Designing a nanobody against a DUF503 domain-containing protein

A tryptophan on a helix is the most distinctive residue of this site on the target, a DUF503 domain-containing protein from an Acidimicrobiia bacterium. Charged residues share its helix, and a nearby strand mixes greasy and charged side chains. All structures and outcomes here are computed rather than measured, so any predicted effect on binding may be mistaken.

Target sequence: MAALILDVRLPGCRSLKDKRSVLRPILERLQHRFEVSVAEVDHQDLWQRAGLGVAAVSSSTAVLERLLDDVERYVWAQADIEVIEARRRWLEAD

Starting nanobody: DVQLVESGGGLVQPGGSLRLSCAASESNFSNFYWAWYRQGPGEQRELVAVIGTLNLTKYADSVKGRFTISRDNAKNMVYLLMSNLRPEDTAVYYCNRRDGGPWGQGTQVTVSS

Modelled complex:
Amino acid sequence: MAALILDVRLPGCRSLKDKRSVLRPILERLQHRFEVSVAEVDHQDLWQRAGLGVAAVSSSTAVLERLLDDVERYVWAQADIEVIEARRRWLEAD
Amino acid sequence: DVQLVESGGGLVQPGGSLRLSCAASESNFSNFYWAWYRQGPGEQRELVAVIGTLNLTKYADSVKGRFTISRDNAKNMVYLLMSNLRPEDTAVYYCNRRDGGPWGQGTQVTVSS
Repeated sequence: MAALILDVRLPGCRSLKDKRSVLRPILERLQHRFEVSVAEVDHQDLWQRAGLGVAAVSSSTAVLERLLDDVERYVWAQADIEVIEARRRWLEAD
Repeated sequence: DVQLVESGGGLVQPGGSLRLSCAASESNFSNFYWAWYRQGPGEQRELVAVIGTLNLTKYADSVKGRFTISRDNAKNMVYLLMSNLRPEDTAVYYCNRRDGGPWGQGTQVTVSS
């Protein structure tokens, strides 16, 4: 199991409504395109900041690494978002 | 706390090259996105280049094709290779995490004939 935590800035947002308008299409696209669970997990009360949590499961570590790379690359390419930090967490099944 | 030490600036002729270095005292260096900024006389600080954790890069239009940002996570270093320098590249250059924060002293780059 793996998680990716992305800390991002949203410099064009002037309200929580603006923030949701920027994030919602991105979160929906990530969920439908990459076979991941995704949510805003931090900074929910800030207009210009968000923590995005992405989780995935697979029997293959290589598949998970590629999947998280693709997710991070997708978010990096979004014009309204500035990625600040990307952290990965790994959990082995016992 | 983050401490940033920029170096490698100097006086160079138009068309010349310089390699800037940034030493960062940052415990999570490898997880951050890093950037170079510059500030000319009487101007505001502007973004020059960004490098992410997957080594994807973005550049200001004015420097595309001439500047290359890179990073060395083992040494907590960020670099800016500047080629084909022009007088308008004259500025103090700063590195920082993409979110900003405490700034270093910067390194002066002067391009003149």

Numbering runs sequentially along each chain, without an antibody scheme. Every substitution is in the nanobody, and each candidate is built on and compared with the incumbent, the best design so far.

At the start, CDR1 lies along the target's strand, where the binder's Asn31 and Tyr33 form backbone hydrogen bonds with Ala86 and Ile84. CDR2 faces the target's helix, from Asp69 to Trp76, and CDR3 reaches the target's Glu82 and Ile84.

The first candidate, T53I in CDR2, ranks far lower than the starting design. Thr53 hydrogen-bonds to the target's Glu72, whereas the isoleucine variant cannot be placed reliably on the target. Both side chains branch at the beta carbon, but isoleucine has no hydroxyl, so the likely cost is an acid left facing hydrocarbon instead of a polar partner.

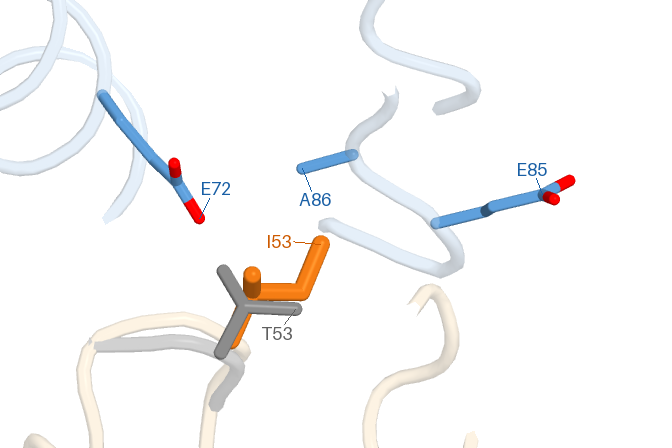
T53I laid onto the earlier pose near the target's Glu72, Glu85 and Ala86, with the old side chain gray, the new one orange and target residues blue. Throughout, dashed lines are the polar contacts of just the one model drawn; some don't hold up in repeat predictions, and the text doesn't count them.

N31W, in CDR1, comes out about level and is not kept. Asn31 rests against the target's Glu85 and Arg87. Tryptophan keeps the Arg87 contact and the backbone bond to Ala86 but lets go of Glu85. Elsewhere, the binder's Arg98 gains a contact with the target's Ile84 as Phe32 loses it. The backbone bond needs no particular side chain, which may explain the tolerance.

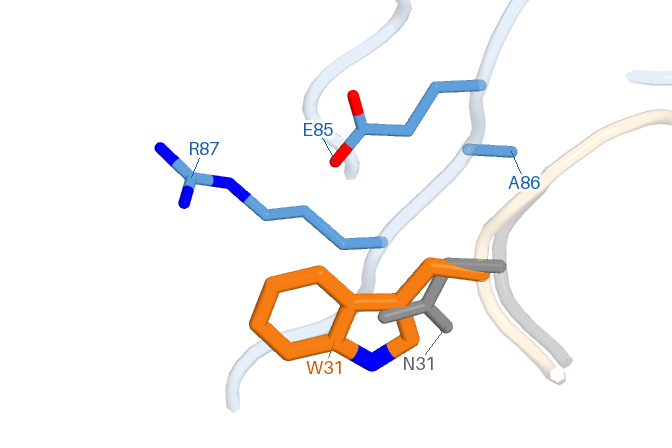
N31W beside the target's Glu85, Ala86 and Arg87.

N31F, at the same position, falls far behind in the prediction. Asparagine's contacts along the strand give way to an uncertain placement of the whole nanobody. Size alone is a poor explanation, since the larger tryptophan fits, and the contacts offer no better one.

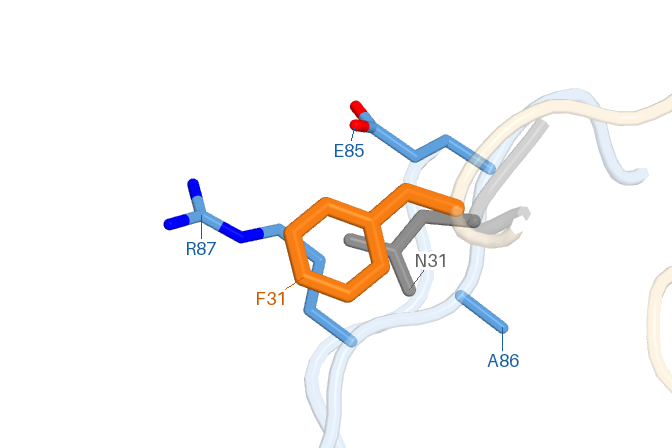
N31F with the target's Glu85, Ala86 and Arg87.

With L56V in CDR2, the design ranks higher and becomes the incumbent. Leu56 touches the target's Arg73 and Trp76, while the shorter valine touches only Trp76. The binder's Arg98 also gains a hydrogen bond to the backbone of the target's Val83. Perhaps leucine's extra hydrocarbon is of little use beside a charged arginine, though the gain could also come from the CDR3 adjustment.

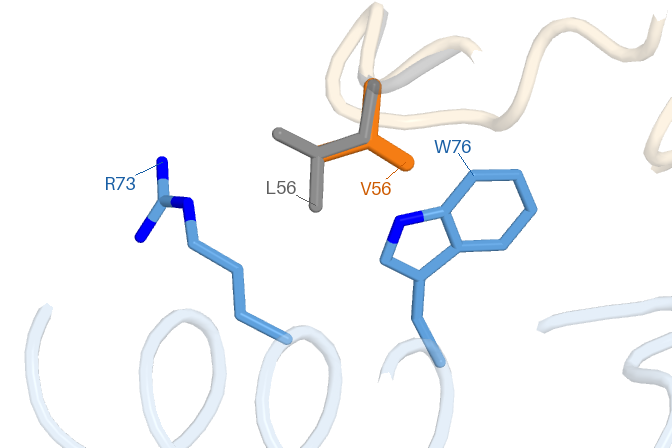
L56V next to the target's Arg73 and Trp76.

Y33W and V56Y together rank far lower. Tyr33 spans helix and strand, hydrogen-bonding to the target's Glu72 and lying against Trp76, Val83 and Ile84, and Val56 also meets Trp76. With both enlarged, no dependable binding arrangement emerges. Crowding around Trp76 and loss of the Tyr33 hydroxyl are plausible causes, but neither substitution can be blamed individually.

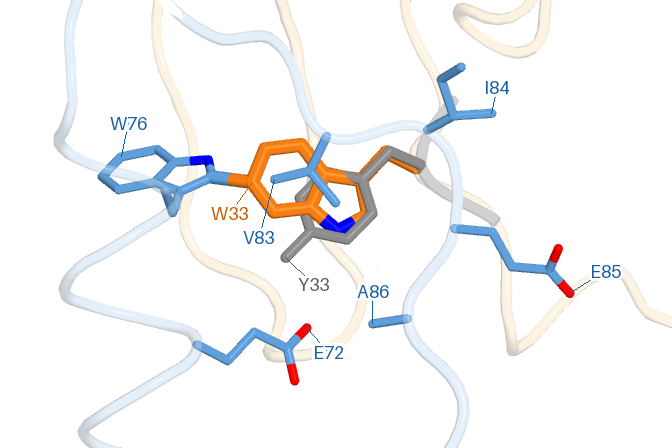
Y33W amid the target's Glu72, Trp76 and Val83 through Ala86.

The pairing of F32W in CDR1 and K58T in CDR2 comes out behind. Tryptophan keeps the contacts Phe32 has with the target's Ile84 and Glu85. Threonine still touches Trp76 but lacks the hydrogen bond that the long lysine makes to its backbone. In CDR3, Arg98 exchanges hydrogen bonds with the target's Arg9 and Val83 for a salt bridge to Glu82, and Asp99 leaves Ile84. The lost lysine bond is a reasonable suspect, although the pair cannot be separated.

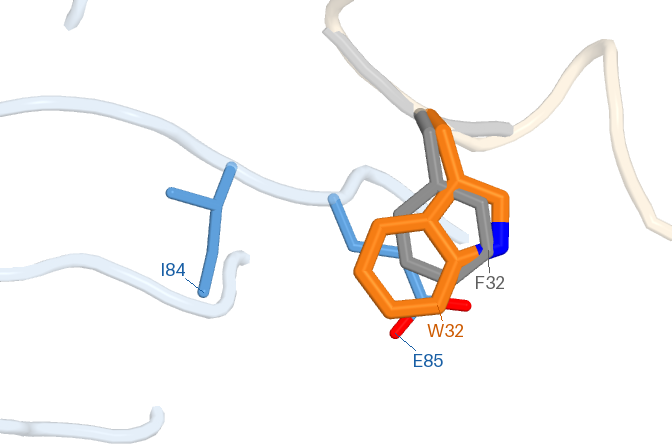
F32W against the target's Ile84 and Glu85.

G101E, in CDR3, leaves the ranking essentially unchanged, and the incumbent stays. Neither glycine nor glutamate has a lasting contact with the target, so the new charge probably has little to act on. The binder's Arg98 swaps its bond to the target's Val83 for a salt bridge with Glu82, to no evident benefit.

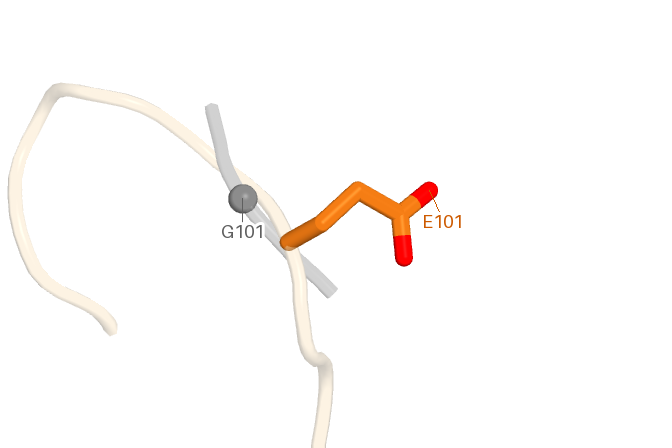
G101E, with no target residue near enough to be drawn.

N31F combined with F32L roughly ties with the incumbent and is set aside. Phe31 holds the backbone bond to the target's Ala86 and the contact with Arg87, but not Glu85. Leu32 retains Glu85 and loses Ile84, while the binder's Asn28 gains a hydrogen bond to Arg87. Phenylalanine at 31 is therefore acceptable in some settings. Its smaller neighbor may make room, but this candidate also carries Val56, which the earlier N31F lacks.

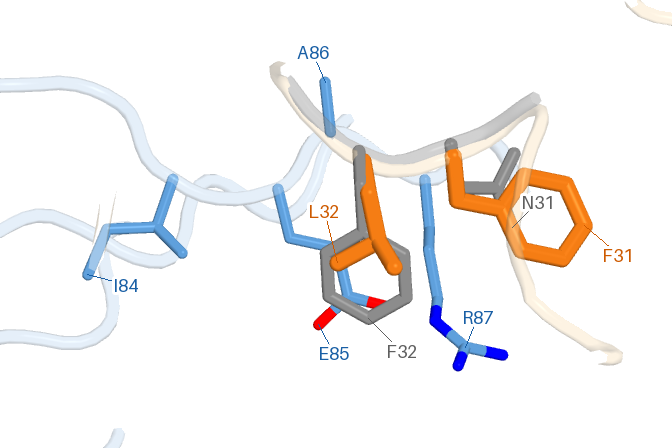
N31F and F32L along the target's Ile84, Glu85, Ala86 and Arg87.

Next, L54G in CDR2 and R98K in CDR3 land far behind in the prediction. In the incumbent, Leu54 covers the target's Asp69, Glu72 and Arg73, and Arg98 engages Arg9, Glu82 and Val83. The variant has no trustworthy position on the target. Glycine removes a whole side chain from the helix face, while lysine keeps arginine's charge with fewer hydrogen-bond donors, and either could contribute.

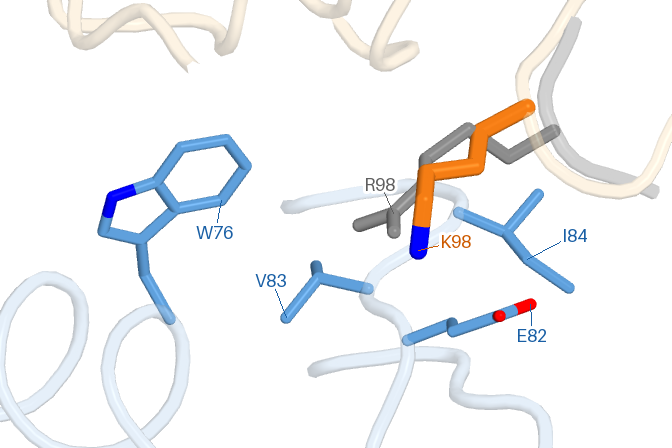
R98K laid onto the earlier pose, with the target's Trp76, Glu82, Val83 and Ile84.

L54N on its own ranks far lower. Asparagine only grazes the target's Asp69 and Arg73 and loses leucine's contact with Glu72, while the binder's Arg98 again shifts from its Val83 bond to the Glu82 salt bridge. A polar residue might seem suited to this charged patch, but charged side chains also have hydrocarbon stems, and leucine appears to cover these better. That would fit the glycine result too.

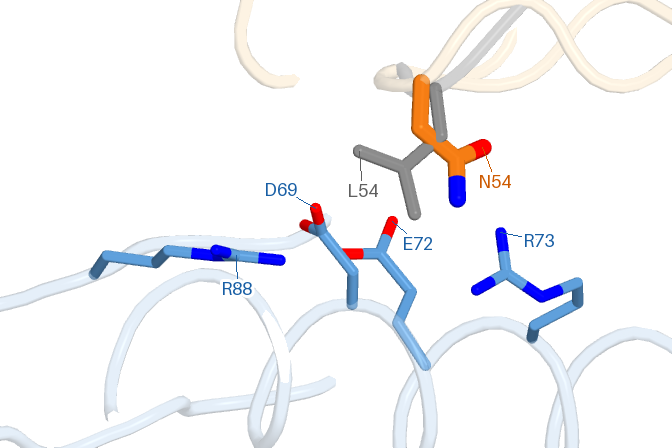
L54N near the target's Asp69, Glu72, Arg73 and Arg88.

R98W also drops far down the ranking. Tryptophan touches the target's Trp76, Glu82 and Val83, but arginine's hydrogen bonds involving Arg9 and Val83 are gone. The broad, rigid ring may fit awkwardly between helix and strand, and its contacts evidently do not make up the loss.

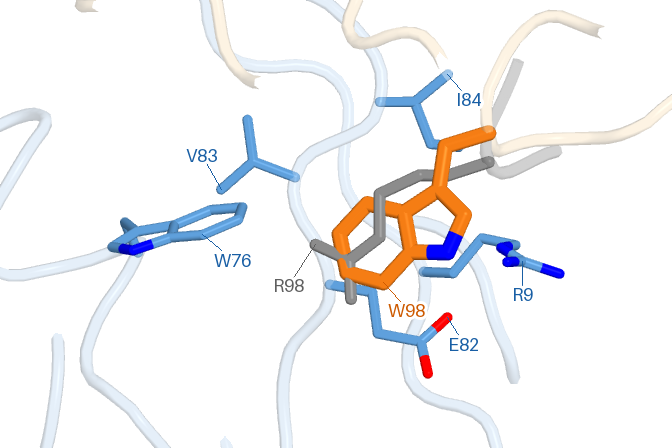
R98W among the target's Arg9, Trp76, Glu82, Val83 and Ile84.

N55G with V56D, both in CDR2, comes out ahead in the prediction and takes over as incumbent. Position 55 has no persistent target contact before or after. Asp56 keeps valine's contact with the target's Trp76 and adds a salt bridge to Arg73, while the binder's Arg98 trades its Val83 bond for the Glu82 salt bridge. Matching the charge of Arg73 is the most direct explanation, but glycine could also ease the loop's turn, so the credit belongs to the pair.

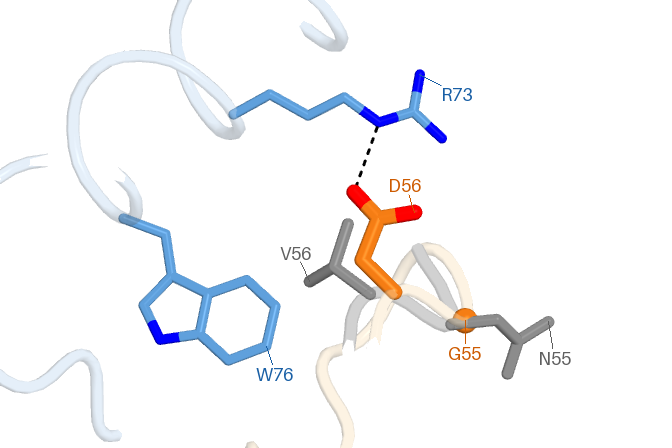
V56D and N55G by the target's Arg73 and Trp76.

Combining N31I in CDR1 with V50F in CDR2 puts the design far behind. Ile31 keeps the bond to the target's Ala86 and the Arg87 contact but loses Glu85, and Phe50 touches Trp76 as valine does. The binder's Tyr33 picks up Glu85, and Phe32 loses Ile84. These modest shifts hardly explain so large a drop. Extra bulk against Trp76 is one possibility, though neither substitution is tested alone.

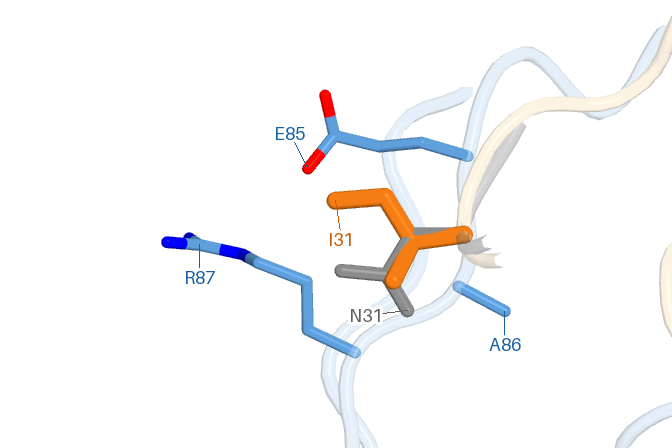
N31I alongside the target's Glu85, Ala86 and Arg87.

R98P ranks about the same as the incumbent and is not carried forward. Proline retains the backbone hydrogen bond to the target's Arg9 but gives up all contact with Glu82, including the salt bridge. This suggests that the bridge adds little overall, perhaps because water competes for both charges.

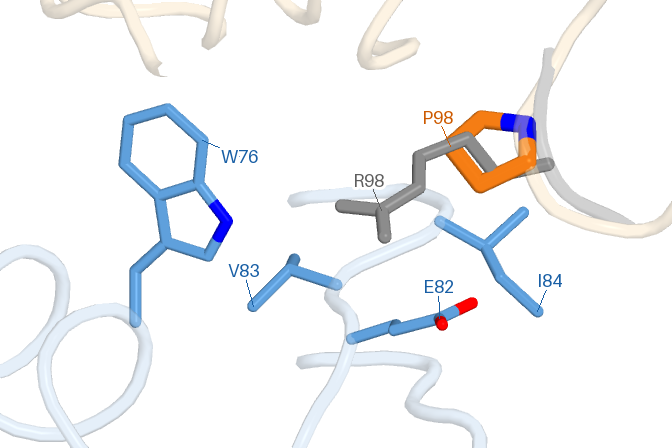
R98P near the target's Trp76, Glu82, Val83 and Ile84.

R98I ranks higher, giving a new incumbent. Isoleucine gives up arginine's links to the target's Arg9 and Glu82 and settles against Val83 and Ile84. The binder's Asp99 now meets Arg9 in a salt bridge, while Tyr33 loses its side-chain contact with Ile84. A compact hydrophobic residue plausibly suits this greasy stretch, which tryptophan may overfill and proline does not reach. Removing the positive charge may also free Asp99 to pair with the target.

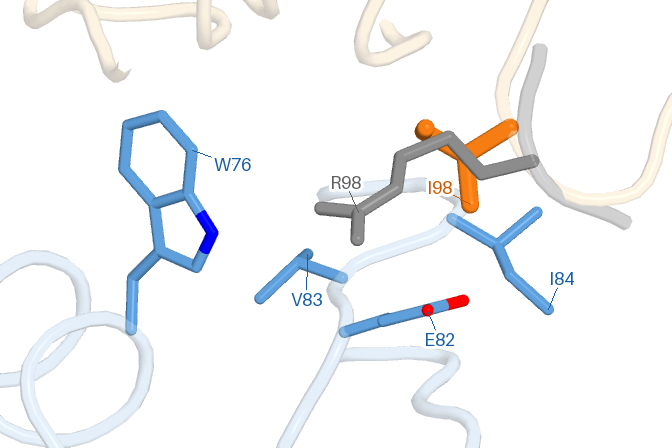
R98I with the target's Trp76, Glu82, Val83 and Ile84.

Y33L, in CDR1, comes out far behind. Leucine touches the target's Trp76, Val83 and Ile84 and preserves the backbone bond to Ile84, but cannot make tyrosine's hydrogen bond to Glu72. The binder's Phe32 loses Ile84, and Ile98 moves from Val83 toward Glu82. As with T53I, taking a hydroxyl away from Glu72 looks costly, though losing the aromatic ring may matter as well.

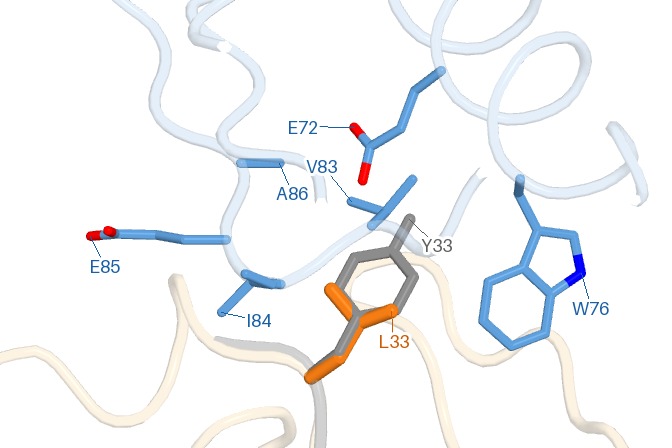
L33 replacing tyrosine in Y33L, surrounded by the target's Glu72, Trp76 and Val83 through Ala86.

G52A, in CDR2, makes no real difference to the ranking, so the incumbent stands. Glycine just brushes the target's Trp76, and alanine's methyl group makes fuller contact. There seems to be room for it, but no clear reward.

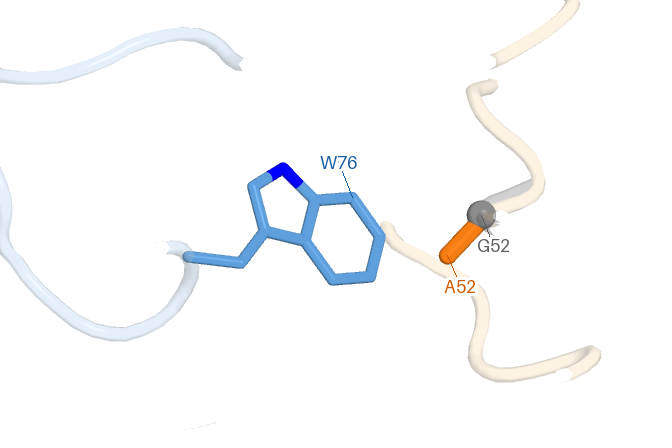
G52A beside the target's Trp76.

The best design overall carries N55G, L56D (by way of valine) and R98I. It ranks far higher than the starting nanobody, and its interface is predicted with confidence.

Final nanobody: DVQLVESGGGLVQPGGSLRLSCAASESNFSNFYWAWYRQGPGEQRELVAVIGTLGDTKYADSVKGRFTISRDNAKNMVYLLMSNLRPEDTAVYYCNRIDGGPWGQGTQVTVSS

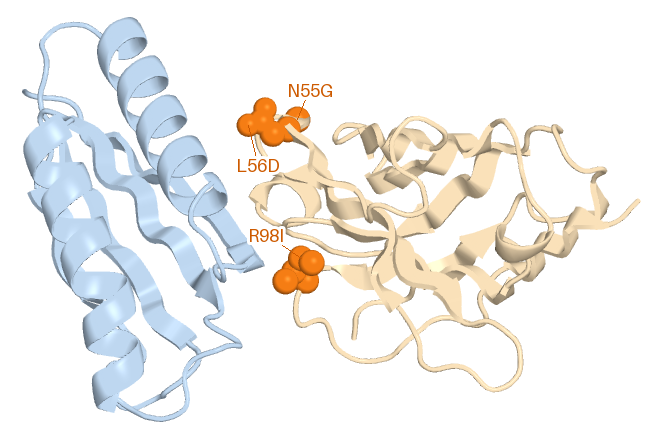
The final complex, with the target pale blue, the binder pale orange and side chains that differ from the start shown as orange spheres.

On the target's helix, the predictions favor hydroxyl partners for Glu72, supplied by the binder's Tyr33 and Thr53, and hydrophobic cover from Leu54 across Asp69, Glu72 and Arg73. They favor an aspartate at binder position 56 facing Arg73, tested only together with Gly55. The target's Trp76 sits among the binder's Tyr33, Val50, Asp56 and Lys58, with the lysine bonding to its backbone.

On the strands, the favored design keeps CDR1's backbone bonds to the target's Ile84 and Ala86, sets a compact hydrophobic residue at binder position 98 against Val83 and Ile84, and pairs the binder's Asp99 with the target's Arg9. A salt bridge to Glu82 appears dispensable, and the tolerance of binder position 31 depends on context. The predictions argue against removing either hydroxyl from Glu72, making position 54 small or polar, and adding large rings around Trp76, although only R98W tests that last point in isolation.